A tyrosine lies at one end of a largely helical site on the CRISPR system Cms protein Csm2 from Pseudomonadota, amid a mixture of charged and hydrophobic side chains. This site was the target for a 76-residue minibinder.

Target sequence: MNGSHSSSGGTVKSPADDIFKRIRFGEQLDPDLFDGVAKDVAKSLNNKNTNKPTQLRRFYDEICLWAEKVAVEEGRFEEYIPFIRMMNAKAAYAKGRNNLVDDGFVKLMNHCLGQVKDAKSMGRFKLFMEAVMGFYKELRPKDS

Starting binder: SLERVVEALRELADSLKDSENEELRLMRKQIELFLSFVESFGGDATPEDRKFLMENGKELYKEYKKVRDKVIAENQ

Predicted structure:
Amino acid sequence: MNGSHSSSGGTVKSPADDIFKRIRFGEQLDPDLFDGVAKDVAKSLNNKNTNKPTQLRRFYDEICLWAEKVAVEEGRFEEYIPFIRMMNAKAAYAKGRNNLVDDGFVKLMNHCLGQVKDAKSMGRFKLFMEAVMGFYKELRPKDS
Amino acid sequence: SLERVVEALRELADSLKDSENEELRLMRKQIELFLSFVESFGGDATPEDRKFLMENGKELYKEYKKVRDKVIAENQ
């Protein structure tokens, strides 16, 4: 074998660490947040043994629900935030139940939910996950 | 029991299917998502799972009552 780049044991950080730093829902959105960043996240979730599209869809549907509820019922965000964050527990349960989702998905949900602090950031979370799900559908078509 | 909570929520979701009120429509969606989550456990829910699901189902019913009372007050 003749690779000139053989066996370098470099200190390269995991791509997931770099990706999560780019997922920010604050006032200054990365221009690629709903495009290249979302695409990279979708690729990171593509694990043939888990994260079936139907499982991820359940979480996406709940994210959409909460984005809509906090937009419609302004002023109730603080009442809803504990239940919104309960999606972390649901992801952990799905992981513990036959690996329906993997640790990467659980960590993604933790990272994103930790940034939801008002209706605006909840809406950005929903838009981000919408983009992720769009790219994920290309990666995981119905058992093609 | 979890089964009674689930059945009560199913009946509630069915009773809301024709609602024109947006907040009640969203409550129906929330209930349906919860029921789908419960179904994902199949027959294999542990006692701890069952307690978690029951507590969530009861909180969901309390949330429905808050929304219902708000809607009733708006119609008076």

Every structure here, and every gain, loss or tie in binding, was a computational estimate rather than a measurement. The binder faced the target with its second and third helices and the loop between them. All mutations were in the binder, and each mutant was compared with the parent, meaning the best design up to that point.

## Mutant 1: E23L

Glu23, in the binder's second helix, rested against the like-charged target Glu73. With E23L, the complex was predicted to form far less readily, and the starting design stayed the parent. No reliable pose emerged. The contacts did not explain this, since removing a like charge would ordinarily be expected to help.

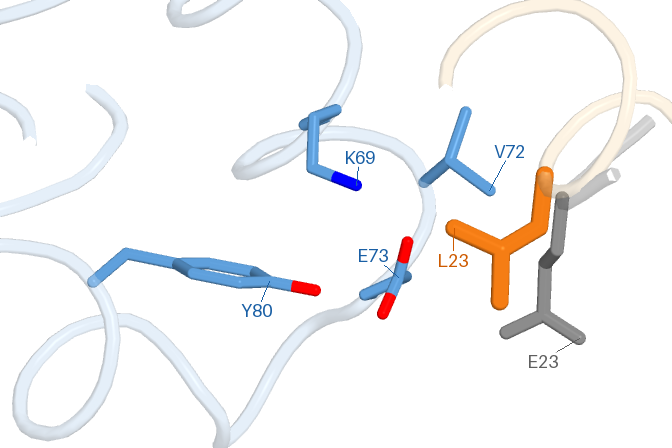
E23L overlaid on the parent's pose near target Val72 and Glu73, with the old side chain gray, the new one orange and target residues blue. The close-ups each come from a single predicted structure, whose polar contacts are dashed; only those that persist from model to model count as bonds in the text.

## Mutant 2: L26Q, F37E, V67Y

In the second helix, Leu26 lay against target Leu65, Glu68, Lys69 and Val72, and Phe37 against target Lys90. Val67, in the third, grazed target Arg76. Together, the mutations probably left the binder holding the target far less tightly, and they were dropped. The model could not place the mutant with confidence. A polar glutamine may have suited the largely hydrophobic surroundings of position 26 poorly, but no mutant tested it alone.

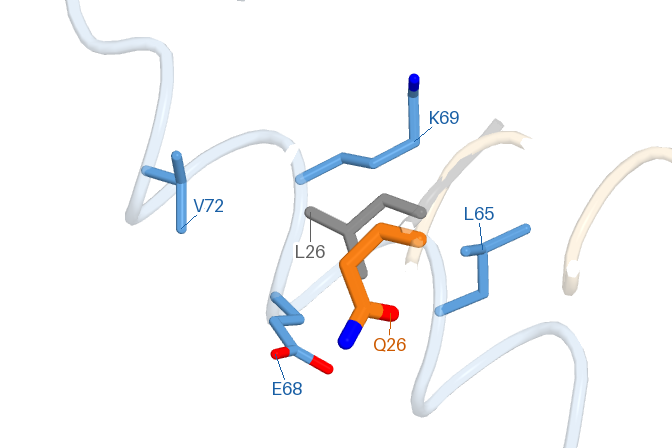
L26Q overlaid on the parent's pose, with target Leu65, Glu68, Lys69 and Val72.

## Mutant 3: E63I

Glu63, in the third helix, formed a salt bridge with target Arg76. In predicted binding, the E63I mutant was severely impaired, and it was set aside. It had no dependable pose. Isoleucine cannot pair with arginine, so the likely cause was the loss of an acid beside a basic part of the target.

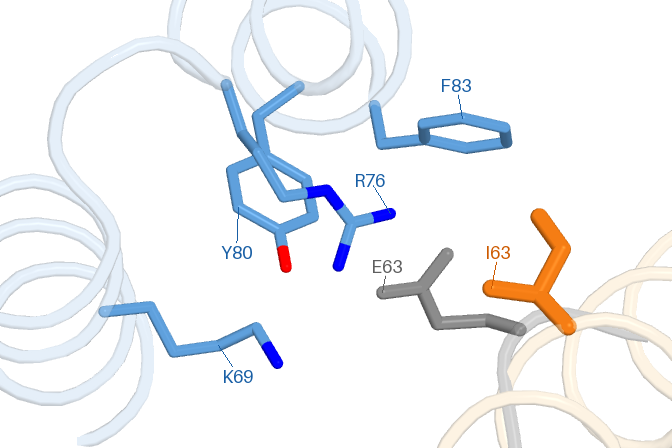
E63I overlaid on the parent's pose, with target Lys69, Arg76, Tyr80 and Phe83.

## Mutant 4: Q30H, D44V

Gln30, in the second helix, touched target Leu65 and Trp66 and hydrogen-bonded to target Lys69. Asp44, in the loop, had a backbone hydrogen bond with target Arg97. With both mutations introduced, predicted affinity fell sharply, and the parent stood. The binding mode became uncertain. Histidine may have lacked glutamine's flexible reach, or valine may have strained the loop.

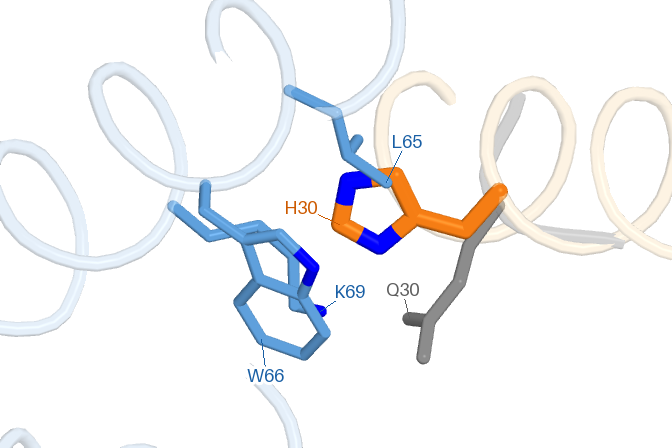
Q30H overlaid on the parent's pose, with target Leu65, Trp66 and Lys69.

## Mutant 5: F37E

Phe37 lay against target Lys90. Compared with the parent, F37E produced tighter predicted binding, and this mutant became the new parent.

Glu37 itself only brushed target Arg58. Elsewhere, binder Glu23 gained a salt bridge with target Arg76, and binder Asp49 gained hydrogen bonds with target Tyr93, although some contacts with target Met86, Ala89 and Arg97 were lost. An acid plausibly suited the space between target Arg58 and Lys90 better than an aromatic ring did. The result also pointed to L26Q or V67Y as the trouble in mutant 2.

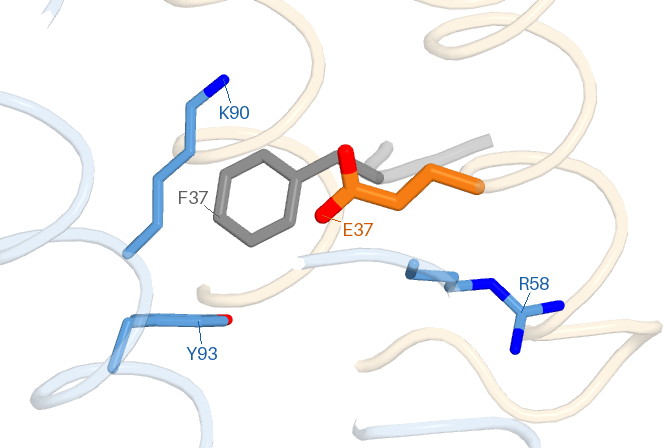
F37E with target Arg58, Lys90 and Tyr93.

## Mutant 6: E23L, E59L, K66R

Glu23 now bridged to target Arg76 while still touching target Glu73. In the third helix, Glu59 had marginal contact with target Phe83, and Lys66 with target Glu79. The bottom line was much poorer predicted binding, so none of the mutations was kept. No convincing complex was modelled. Losing the new salt bridge may have contributed, though E23L had also fared badly before that bridge existed.

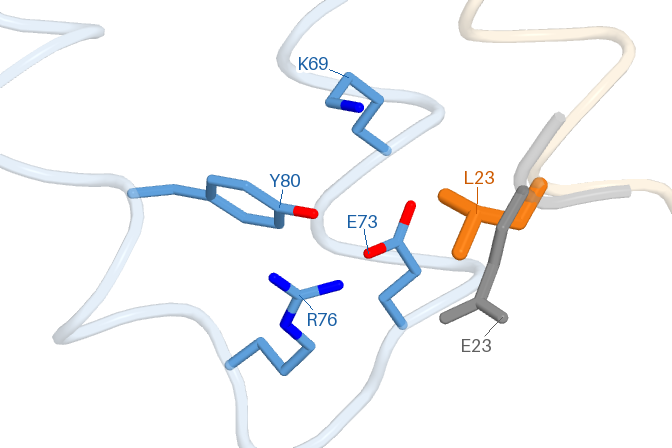
E23L overlaid on the parent's pose, with target Lys69, Glu73, Arg76 and Tyr80.

## Mutant 7: E37W

Glu37 made only glancing contact with target Arg58. With E37W, the complex was expected to form less readily, and glutamate was retained.

Trp37 settled against target Met86 and Lys90, and binder Asp44 gained a salt bridge with target Arg97. However, binder Glu23 lost target Glu73 and Arg76, and binder Phe41 no longer leaned on target Arg97. Both aromatics tried at position 37 had now trailed glutamate, suggesting that charge mattered more there than extra packing.

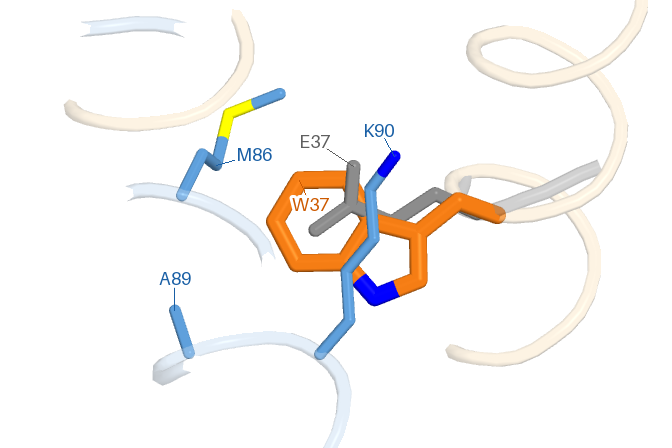
E37W with target Met86, Ala89 and Lys90, the parent overlaid on the mutant's pose.

## Mutant 8: E23L, K66R

Glu23 contacted target Glu73 and Arg76, while Lys66 just reached target Glu79. The pair probably left the binder attached much less tightly, and the parent was unchanged. Again the pose was unresolved. This was mutant 6 without E59L, so that mutation was not needed for the drop. Suspicion fell on E23L in this background.

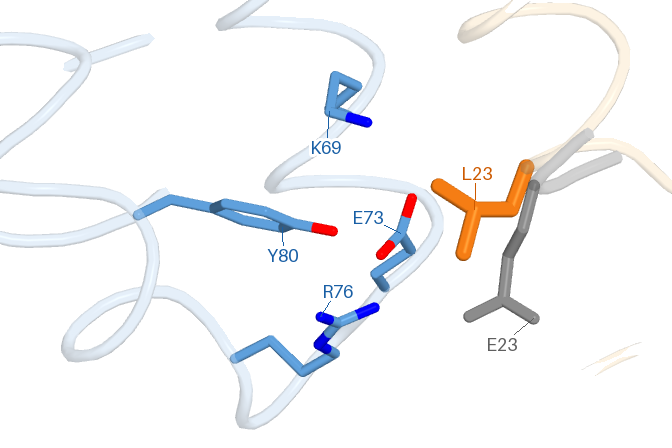
E23L overlaid on the parent's pose, near target Glu73 and Arg76.

## Mutant 9: R25A, L33V

In the second helix, Arg25 formed a salt bridge with target Glu68, and Leu33 lay against target Asp61 and Leu65. In modelled binding, the double mutant was badly impaired, and it was discarded. Its placement was unreliable. Shortening both side chains may have removed too much charge pairing and packing at once, but their separate effects were unknown.

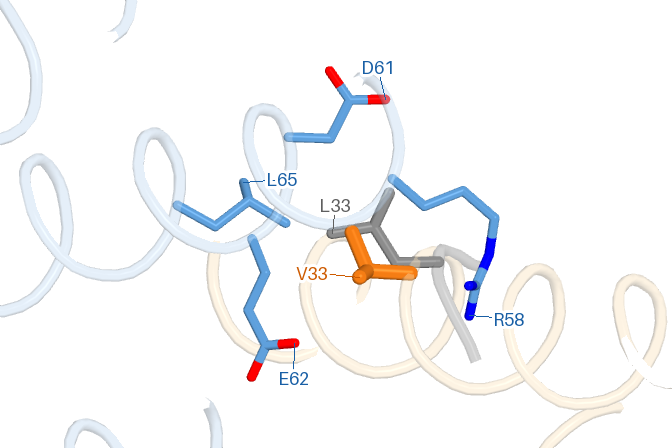
L33V with target Arg58, Asp61, Glu62 and Leu65.

## Mutant 10: E23I, L26Q, L33W

Glu23 met target Glu73 and Arg76, Leu26 covered the patch around target Val72, and Leu33 touched target Asp61 and Leu65. With these mutations introduced, computed affinity fell steeply, and none was carried forward. The model found no trustworthy arrangement. Polarity at position 26 was again a suspect, as were the bulk of tryptophan and the loss of Glu23.

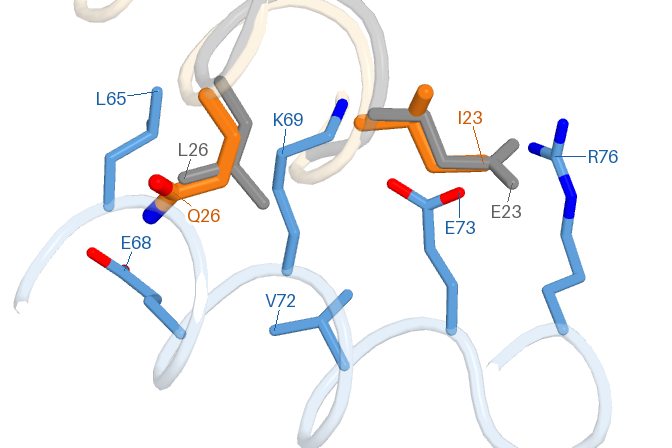
L26Q and E23I overlaid on the parent's pose, with target Leu65, Val72, Glu73 and Arg76.

## Mutant 11: Q30T, F41W

In this parent, Gln30 rested on target Leu65, and Phe41, at the end of the second helix, on target Arg97. Relative to the parent, the pair produced far looser predicted binding and was rejected. No clear pose was obtained. Threonine is short and less favorable in a helix, and tryptophan may have crowded the arginine, so either could have been responsible.

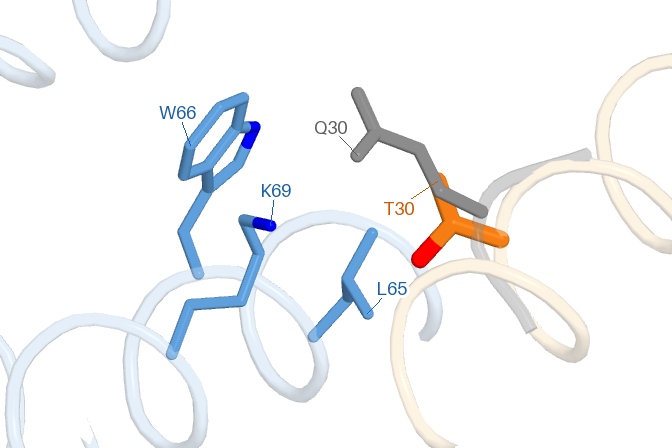
Q30T overlaid on the parent's pose, with target Leu65, Trp66 and Lys69.

## Mutant 12: A45L, K66R

Ala45, in the loop, had no lasting contact with the target, and Lys66 skimmed target Glu79. The net result was improved predicted binding, and both mutations entered the parent.

Leu45 still made no consistent contact, and Arg66 sat near the like-charged target Arg76, which lost its salt bridge with binder Glu23. The gains came elsewhere: binder Ser40 met target Arg58, binder Glu48 met target Tyr93, and binder Phe41 regained a backbone hydrogen bond with target Arg97. The mutated residues' own contacts did not explain the improvement, which may have reflected a small shift around the loop.

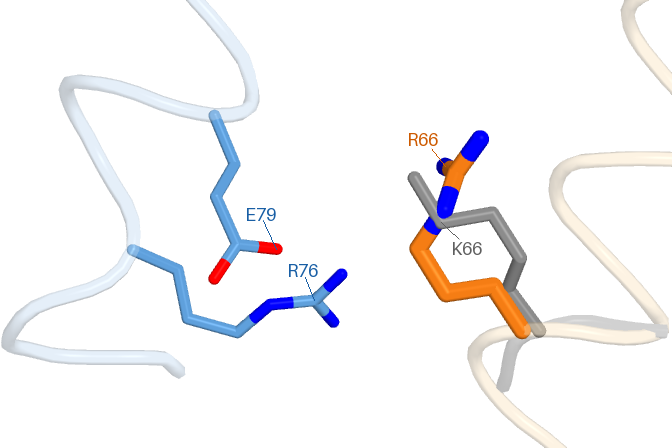
K66R with target Arg76 and Glu79.

## Mutant 13: E22K, E59L, L60V

Glu22, in the second helix, sat near the like-charged target Glu68. In the third, Glu59 hardly reached target Phe83, and Leu60 had no regular contact. With these mutations, the complex was predicted to form more readily, and all were carried forward.

Lys22 lay against target Val72, Leu59 covered target Phe83 and Met86, and Val60 stayed out of the interface. Binder Arg66 gained a salt bridge with target Glu73, while binder Arg25 lost its bridge with target Glu68. Relieving a repulsion and covering a hydrophobic patch were both plausible benefits, though neither was isolated.

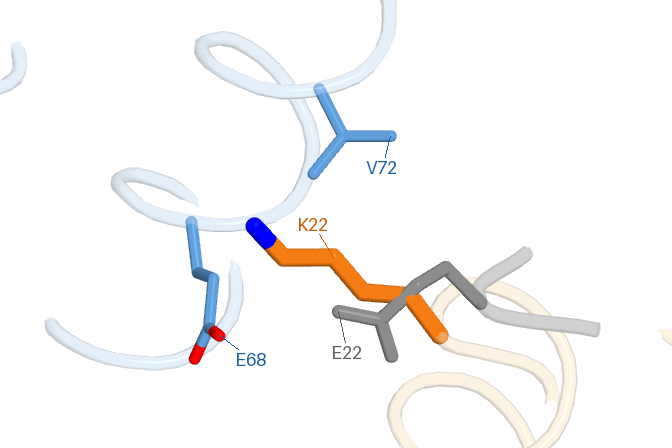
E22K with target Glu68 and Val72.

## Mutant 14: F41V, F52K, L59I

Phe41 lay against target Tyr93 and Arg97. In the third helix, Phe52 touched target Lys90 and Tyr93, and Leu59 touched target Phe83 and Met86. These mutations probably left the binder gripping the target far less tightly, and they were not kept.

Val41 retained only Arg97, Lys52 scarcely reached Tyr93, and Ile59 retained only Phe83. Binder Glu48 and Asp49 also lost contacts with target Tyr93. Stripping the packing from that tyrosine was a likely cause, perhaps compounded by placing a lysine near target Lys90.

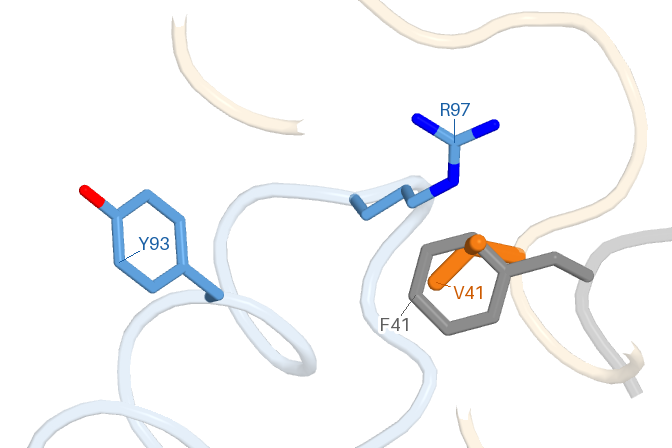
F41V with target Tyr93 and Arg97.

## Mutant 15: S40D, E48L

Ser40, late in the second helix, lightly touched target Arg58, and Glu48, early in the third, rested on target Tyr93. In predicted binding, the mutant was essentially unchanged, so the parent stayed.

Asp40 formed a salt bridge with target Arg58, and Leu48 kept the tyrosine contact. An exposed salt bridge may barely repay the cost of shedding water, although opposing effects of the two mutations could not be excluded.

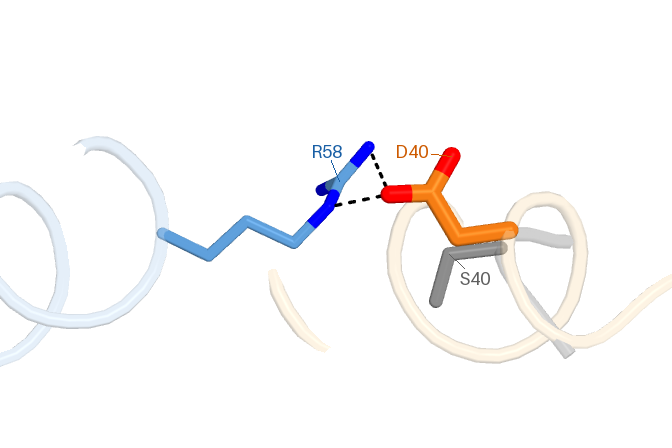
S40D with target Arg58.

## Mutant 16: L12I, E23L, L33V

Leu12, in the first helix, lay outside the interface. Glu23 was near target Glu73 but no longer bridged to target Arg76, and Leu33 touched target Asp61 and Leu65. With these mutations introduced, predicted affinity rose, and the mutant became the parent.

Ile12 remained away from the target, Leu23 rested on target Glu73, and Val33 met target Asp61 and Glu62. Binder Glu37 gained a salt bridge with target Arg58 and packing against target Lys90, while binder Ser36 lost its hydrogen bonds with that arginine.

E23L and L33V had both appeared in much poorer mutants, so their effects seemed to depend on context. Lys22 and Arg66 now supplied positive charge near the target's acids, which may have made position 23 easier to change. No single mutation could be credited.

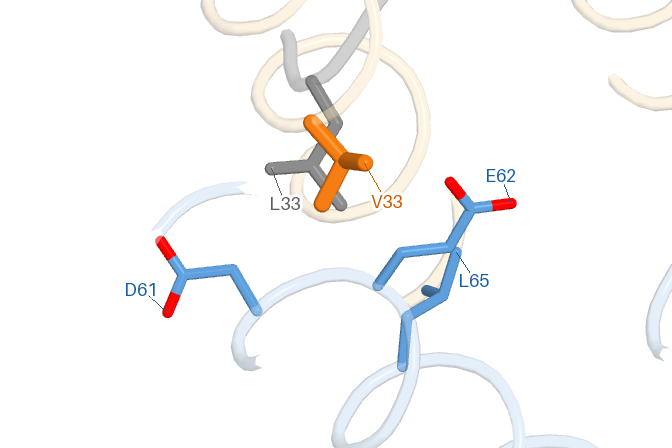
L33V with target Asp61, Glu62 and Leu65.

## Mutant 17: L26A, F41W, D44E

Leu26 touched target Glu68, Lys69 and Val72, Phe41 touched target Tyr93 and Arg97, and Asp44 had its backbone hydrogen bond with target Arg97. Against the parent, the combination produced much looser modelled binding and was dropped.

Ala26 reached only Glu68, and binder Lys22 also lost target Val72, although binder Leu23 picked it up. Trp41 kept both partners and added a backbone hydrogen bond, while Glu44 only grazed Arg97. The lost contacts suggested that shrinking position 26 or disturbing the loop was more to blame than the tryptophan.

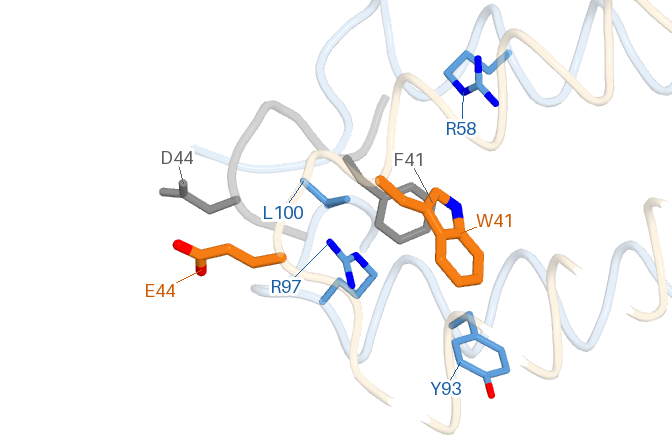
F41W and D44E with target Arg58, Tyr93, Arg97 and Leu100.

## Mutant 18: V33T, E37D, E63L

Val33 lay against target Asp61 and Glu62, and Glu37 bridged target Arg58 and Lys90. Glu63 paired with target Lys69 and hydrogen-bonded to target Tyr80, despite the nearby target Glu73. The upshot was far poorer predicted binding, and the parent was kept.

The mutant could not be confidently positioned. Aspartate may have been too short to span the basic residues, and leucine, like the earlier isoleucine, could make no polar bonds at position 63. The effect of V33T could not be separated from these.

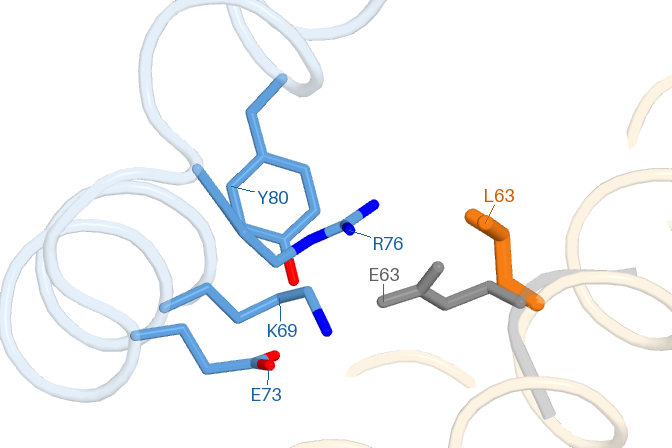
E63L overlaid on the parent's pose, with target Lys69, Glu73, Arg76 and Tyr80.

## The resulting design

Mutant 16 was the best overall, with a confidently modelled interface and far better predicted binding than the start. It carried L12I, E22K, E23L, L33V, F37E, A45L, E59L, L60V and K66R.

Final binder: SLERVVEALREIADSLKDSENKLLRLMRKQIEVFLSEVESFGGDLTPEDRKFLMENGKLVYKEYKRVRDKVIAENQ

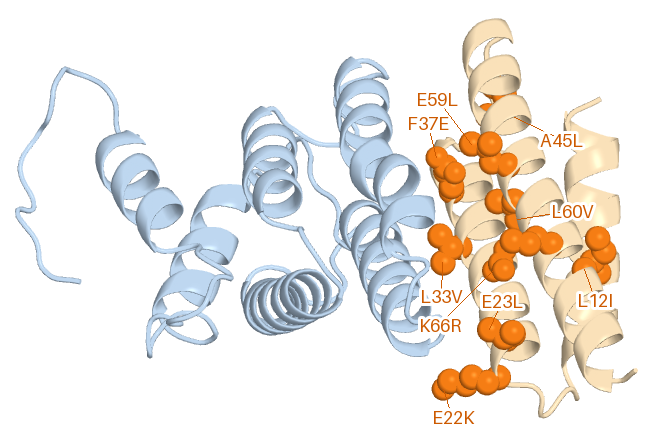
The final complex, with the target pale blue, the binder pale orange and side chains that differ from the start as orange spheres.

## What the target favored

The predictions favored hydrophobic contacts interspersed with matched charges. Binder Phe41 and Phe52 packed around target Tyr93, while binder Asp44 and Asp49 made polar bonds with target Arg97. Leucine at binder position 26 covered target Val72 and its neighbors, and leucine at 59 covered target Phe83 and Met86. Binder Gln30 combined packing on target Leu65 with a hydrogen bond to target Lys69.

The clearest evidence, from single mutations, favored glutamate over aromatics at binder position 37, between target Arg58 and Lys90, and glutamate over isoleucine at 63, near target Lys69, Arg76 and Tyr80. In the best design, binder Lys22 and Lys29 paired with target Glu68, and binder Arg66 with target Glu73.

The predictions argued against hydrophobic residues at binder positions 37 and 63. On the weaker evidence of combined mutations, they also disfavored small or polar residues at 26, replacing Gln30 or Asp44, and removing the aromatic rings around target Tyr93. An extra acid at 40 brought no evident gain, and Leu23 and Val33 were favored only in combination, once the rest of the interface had changed.